Side-chain changes in a minibinder against a Burkholderiales copper-binding protein

An exposed strand poses a mixed chemical problem: its backbone offers hydrogen bonds, while its side chains can place greasy and charged groups close together. The site on this copper-binding protein from Burkholderiales combined such strands with a methionine- and proline-rich loop. The binder was a 74-residue miniprotein. All structures were modelled, and every effect on binding was a computational judgement of the predicted interface rather than a measurement.

Target sequence, possibly a single domain: MKWVFAFLLCGVSMGTVQAHNHAHSHGAGHEAAAPAATDEWVDGEVRKLELAAGKVQLKHGPIKHMDMPPMTMVFHVKEPALLNGLQVGDKLKFRVVREGGKFMVTEIQR

Starting binder: DEVEEGPGSARLRDHEGEEFEFEGELARRFRRAIRAIRRAEPPERAIEEFLSPMGRDIAEYLRDFFERYRRQHQ

Here is the predicted structure of the unmutated complex.
Amino acid sequence: MKWVFAFLLCGVSMGTVQAHNHAHSHGAGHEAAAPAATDEWVDGEVRKLELAAGKVQLKHGPIKHMDMPPMTMVFHVKEPALLNGLQVGDKLKFRVVREGGKFMVTEIQR
Amino acid sequence: DEVEEGPGSARLRDHEGEEFEFEGELARRFRRAIRAIRRAEPPERAIEEFLSPMGRDIAEYLRDFFERYRRQHQ
């Protein structure tokens, strides 16, 4: 039997937070801001660029919203255009989220 | 799943193309866990020492890597 099916046993999902009985009005607008940790800028240095694959290897500083220590990782980029103009050795700041089991760079600032 | 060890560093690449490179103490802890698996020794203490400075989501991801790696080397 293929081991792939065994992964179906470990579905863990958190329930949604409370549903306010509101009339679909989101008057507390800033409270609806997603906690996707897109507010943190992380330090990084470009170690490798895989432009055709939409990937970048970054030696990064701590990522606080993920409690991740400094290391070097390959990240996927949200948009290929984020990599335009980057060179190996460039120092930058980036935002990253966990999406679909991947570490996705959503913004880059030089 | 692939592991490469170098002086002062260690690298893993999983089947999905995600790559991680560790240096210093993290690399030493990673190598210790990998070597325990390769020698068919209990790796649990070494794995937990490697994961201890990491948050839950990244630790669970990397623990899953060790579990797969262990199955490949049994």

Initially, the binder's third strand, including E18 to E23, lay along target T72 to H76. Binder M54, G55 and I58 met the target loop at D67 to P69. Each mutant was built on and compared with the working design, the best found up to that point.

Under F20Y/P53W, interaction with the target was predicted to be disfavored. Binder F20 had packed against target M73 and F103, but tyrosine kept only M73, and neighboring E19 stopped packing on target V74. W53, like the loop proline before it, only grazed target D67 and P69. The added hydroxyl may have suited the nonpolar patch poorly, although neither change was tested alone.

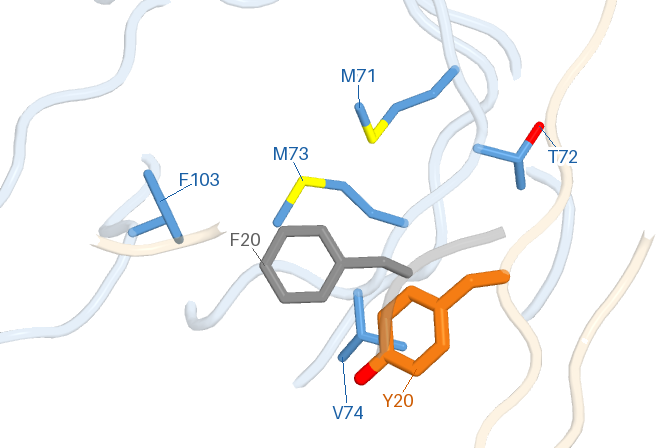
F20Y near target M71 to V74 and F103, with the old side chain gray, the new one orange and target residues blue. In every panel, a dashed line is a polar contact in that particular model; some don't hold up in repeat predictions, and the text doesn't count them.

Computed binding strength for E18V/Y61W seemed lower than for the working design. Valine could not replace the hydrogen bond from binder E18 to target H76, and W61, in the third helix, merely brushed target R98. Farther along the strand, E21 lost its packing on target T72 and E23 its salt bridge to target K59, suggesting a looser fit.

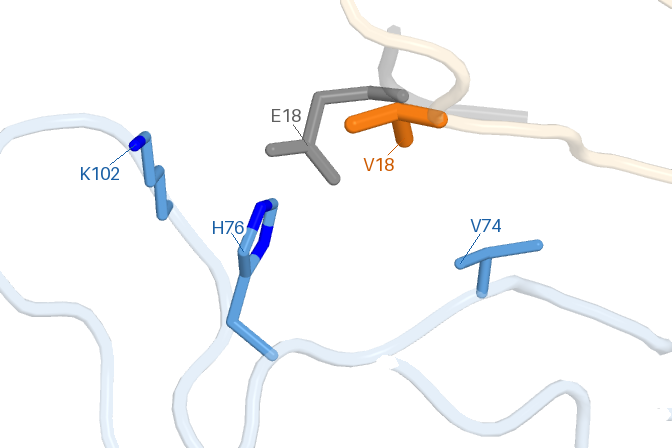
E18V with target V74, H76 and K102.

Modelled binding under E18S/M54L was impaired. The shorter serine made only glancing contact with target H76 and K102, and the E23 salt bridge to target K59 again disappeared. Leucine preserved the packing of binder M54 on target P69, so the visible losses lay on the strand.

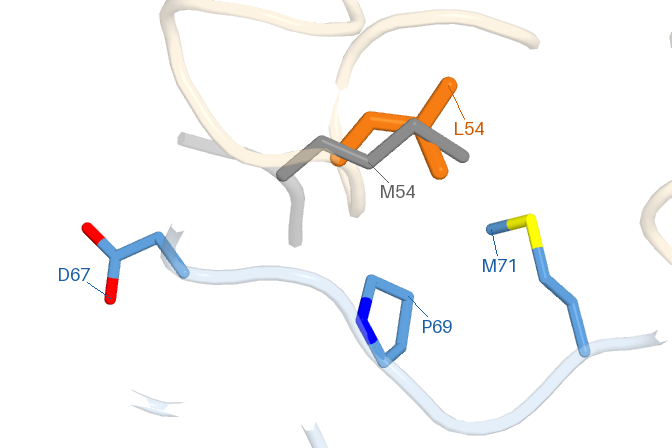
M54L with target D67, P69 and M71.

Where F20Y/L26I was made, predicted affinity slipped. L26, in the binder's first helix, had lain at the fringe of target P69 and P70. The mutant could not be placed reliably, so its contacts offered no explanation, though tyrosine at 20 had now appeared in both this mutant and an earlier weaker one.

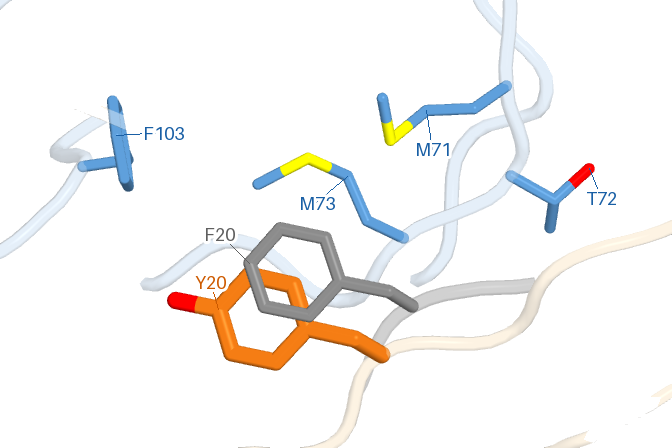
F20Y with target M71, T72, M73 and F103.

The computed verdict on E18Y/G55Y was greatly reduced binding. No trustworthy pose emerged. Previously, binder E18 had bonded to target H76, and the backbone of G55 to that of target D67. Glycine permits close approach and unusual backbone angles, either of which a tyrosine might have prevented.

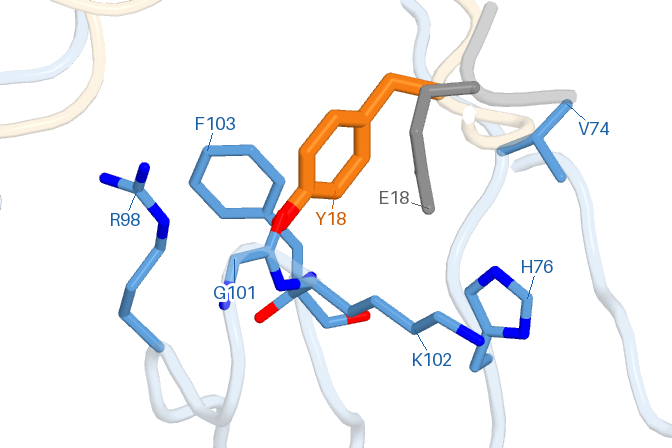
E18Y, laid onto the earlier design's pose, with target V74, H76, R98 and G101 to F103.

E18D/E23M was predicted to reduce binding sharply. Its position on the target was uncertain. Aspartate retained the charge at binder position 18 but shortened its reach toward target H76, while methionine removed the charge that had paired with target K59. Either could have weakened the strand's hold.

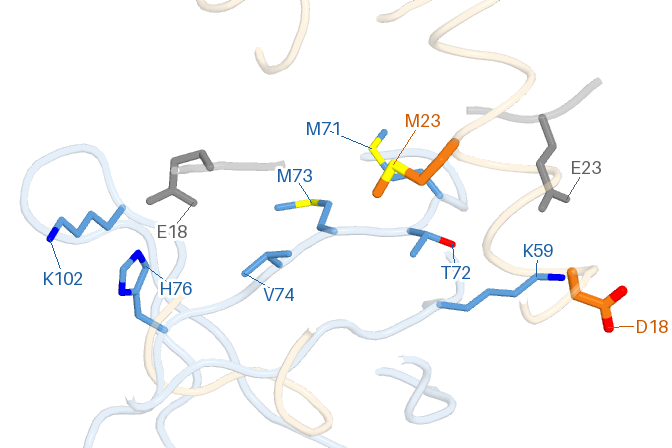
E18D/E23M, laid onto the earlier design's pose, with target K59, M71 to V74, H76 and K102.

Under M54R/D57E, the modelled interaction was strongly disfavored. The complex was too uncertain to assign contacts. Arginine put a charge where binder M54 had rested on the nonpolar ring of target P69, a plausible mismatch, while glutamate lengthened a third-helix side chain that had only skimmed target R98.

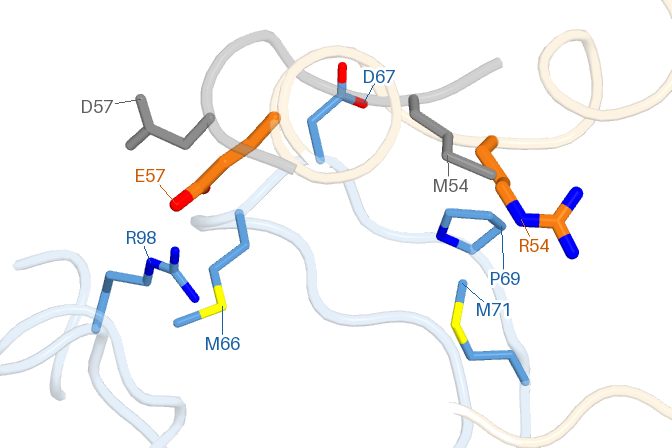
M54R/D57E with target M66, D67, P69, M71 and R98.

Predicted binding strength for E21Q/G55Y seemed far lower than for the working design. Again no dependable pose was found. Binder E21 had packed on target T72 and bonded to its backbone, roles that glutamine could in principle fill. Suspicion therefore fell more on the loss of G55, without proof.

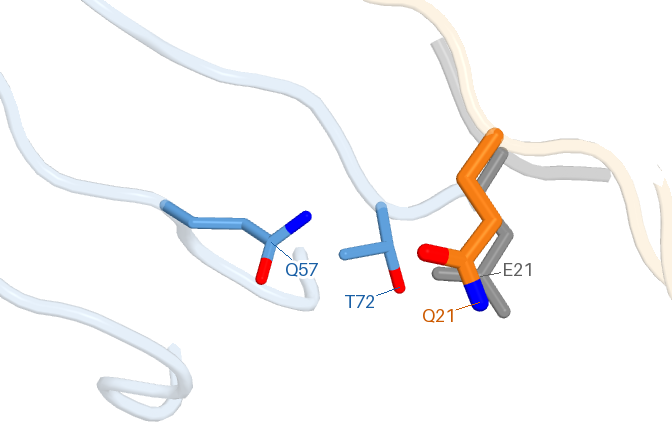
E21Q with target Q57 and T72.

Computed binding under G6R/E19M was improved. Position 6, in the binder's first strand, had no lasting target contact before or after. E19 had packed on target V74 and bonded to its backbone, whereas M19 lightly touched target Q57 and T72 to V74; binder E21 also stopped packing on T72. These sparser contacts did not explain the gain. Both changes were carried forward.

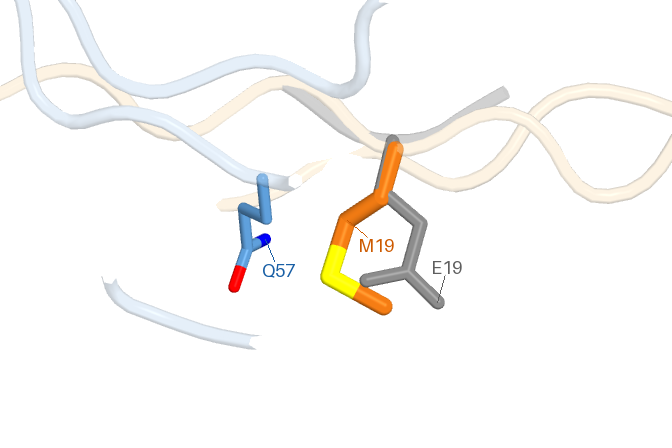
E19M with target Q57, the old binder laid onto the new pose.

Where H15R/P53N was made, predicted affinity climbed. Binder loop position 15 stayed clear of the target, and N53 only brushed target D67. However, binder M19 now packed on target V74, a suitable partner for its nonpolar chain. The benefit may thus have been indirect, and both changes entered the working design.

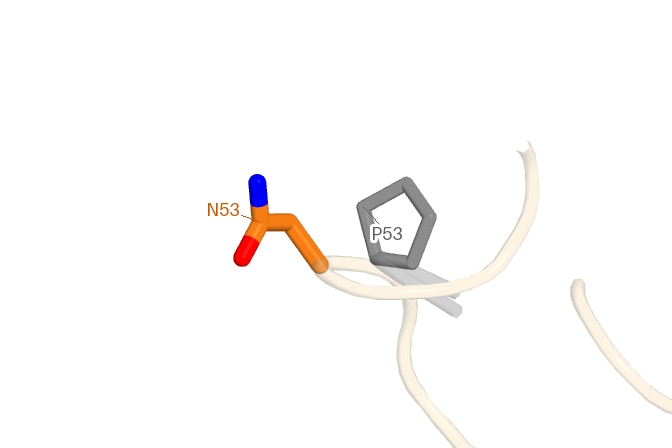
P53N, with no target residue near enough to be drawn.

The computed verdict on E67D was improved binding. Neither acid at this position in the binder's third helix made steady target contact. Elsewhere, binder E18 gained packing on target K55 and V74 and a salt bridge to K55, while M19 lost its packing on target Q57 and V74 and its backbone bond to V74. How the shorter side chain caused this exchange was unclear. E67D was retained.

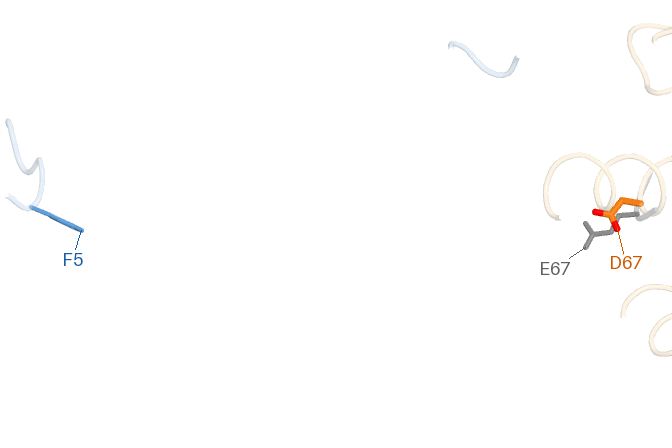
Binder E67D with target F5.

M54Y/G55S was predicted to reduce binding severely. The mutant had no convincing placement. In the working design, binder M54 packed on target P69, and G55 made backbone hydrogen bonds with target M66 and D67. Even serine may have been too much at this close approach, although the rigid ring at 54 could equally have been responsible.

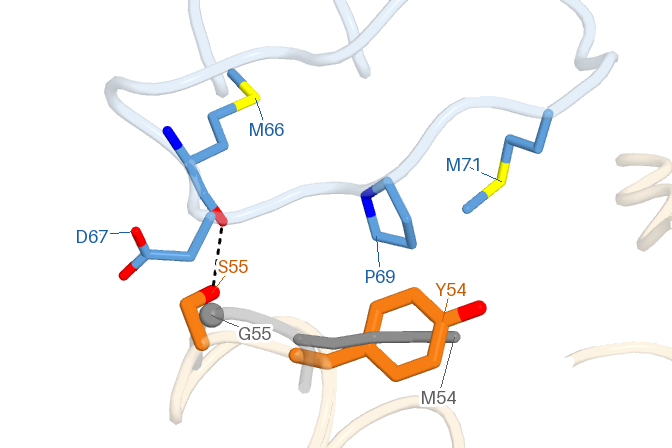
M54Y/G55S with target M66, D67, P69 and M71.

Under Y61A, interaction with the target was predicted to be favored. Binder Y61 had by now packed on target F103, whereas alanine scarcely reached F103 or R98. Binder I58 gained packing on target M71, and M19 recovered its packing on target Q57 and its backbone bond to V74, while E18 gave up its recent contacts with K55 and V74. Removing the ring perhaps let the helix and strand settle better together. Y61A joined the working design.

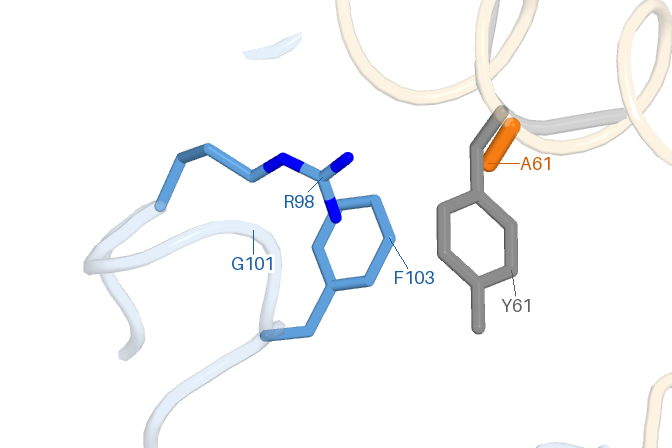
Y61A with target R98, G101 and F103.

Modelled binding strength for E21I seemed lower than for the working design. Isoleucine kept the backbone bond to target T72 and added packing against it, so the contacts did not account for the decline. A polar side chain may simply have suited this position on the binder's strand better.

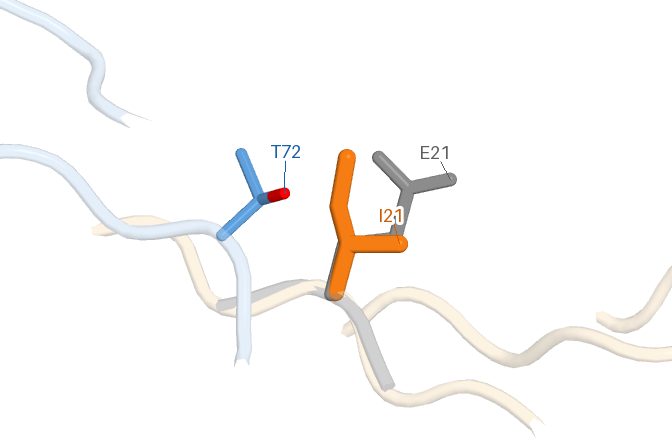
E21I with target T72.

Predicted binding under G17L/G55I was heavily impaired. No reliable arrangement was obtained. Binder G17 had lain at the edge of target K55 and V74, and G55 had bonded to the backbone of target M66 and D67. Branched isoleucine probably fitted poorly at 55, though the leucine might also have disturbed the strand.

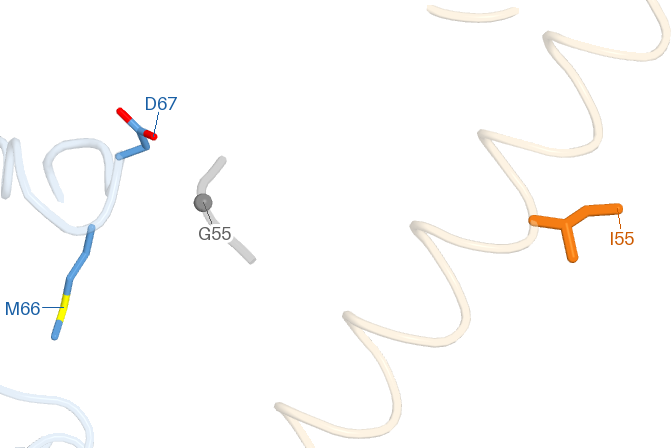
G55I, laid onto the earlier design's pose, with target M66 and D67.

Where M19E/N53P was made, computed affinity slipped. Restoring these starting residues shifted the pose. E19 kept the backbone bond and packing with target V74 but lacked methionine's packing on target Q57 and T72, while either residue at 53 only grazed target D67. This was consistent with a benefit from methionine's broader contact, without isolating it.

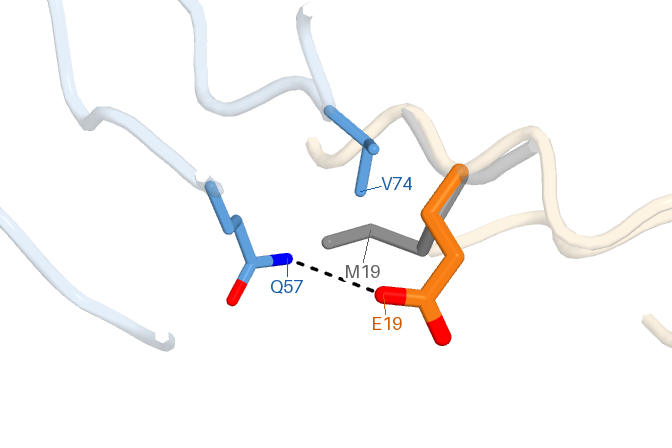
M19E with target Q57 and V74, the old binder laid onto the new pose.

The predicted verdict on M19F/D57Q was reduced binding. F19 retained target Q57 and V74, including the backbone bond, but lost T72. Binder D57 had packed on target R98 and F103, and glutamine kept only R98. New packing of binder F20 on target M71 evidently did not compensate. A stiffer side chain at 19, or the loss of negative charge near R98, may have contributed.

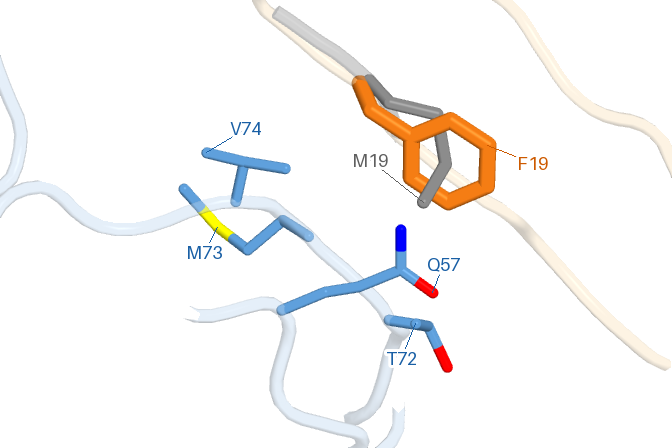
M19F with target Q57, T72, M73 and V74.

M54N/D57Q was predicted to reduce binding greatly. Polar N54 only skimmed target M66 to P69 and M71, giving up firm packing on P69, and binder G55 lost its backbone bond to M66. The glutamine at binder position 57 traded packing on target R98 and F103 for packing on M66 and a backbone hydrogen bond to R98. The drop exceeded that of the other D57Q mutant, hinting that M54 helped seat the loop.

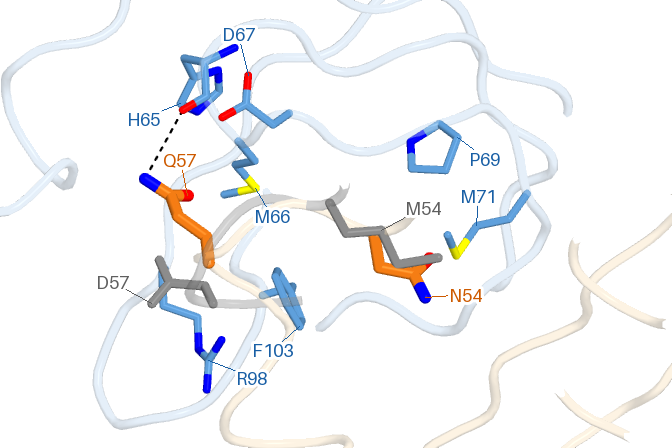
M54N/D57Q with target H65, M66, D67, P69, M71, R98 and F103.

The best design overall carried G6R/H15R/E19M/P53N/Y61A/E67D. It had a confidently modelled interface and was predicted to bind far better than the starting binder.

Final binder: DEVEERPGSARLRDREGEMFEFEGELARRFRRAIRAIRRAEPPERAIEEFLSNMGRDIAEALRDFFDRYRRQHQ

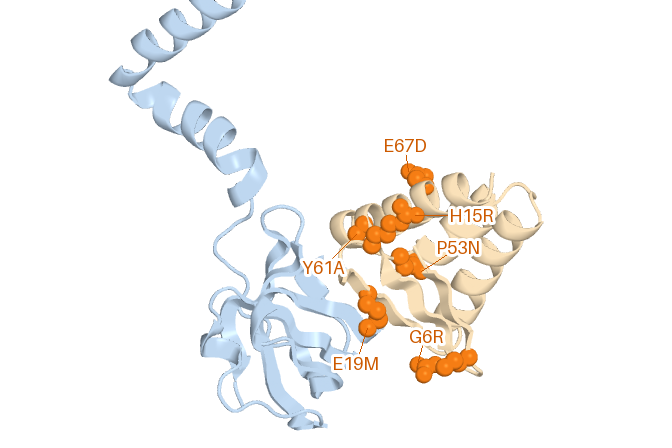
The final complex, with the target pale blue, the binder pale orange and side chains differing from the start as orange spheres.

The predictions favored a binder strand paired with the target backbone at T72 and V74, through binder positions 21 and 19. Along it, they favored flexible methionine at 19 across target Q57, T72 and V74, phenylalanines at 20 and 22 on target M73 and M71, glutamate over isoleucine at 21, and an acid at 23 facing target K59. Binder L26 and M54 supplied nonpolar packing on target P69, and G55 brought the backbone against target M66 and D67. In the helix, binder D57 lay against target R98 and F103, I58 covered target M68, M71 and F103, and a small residue was preferred at 61.

The predictions argued against any side chain at binder position 55, charged, polar or aromatic replacements for M54, tyrosine at 20, and replacing D57 or E18, even though E18 was not a main contact in the final design. These warnings all came from paired changes, so they were less certain for individual positions than the preferences at 21 and 61.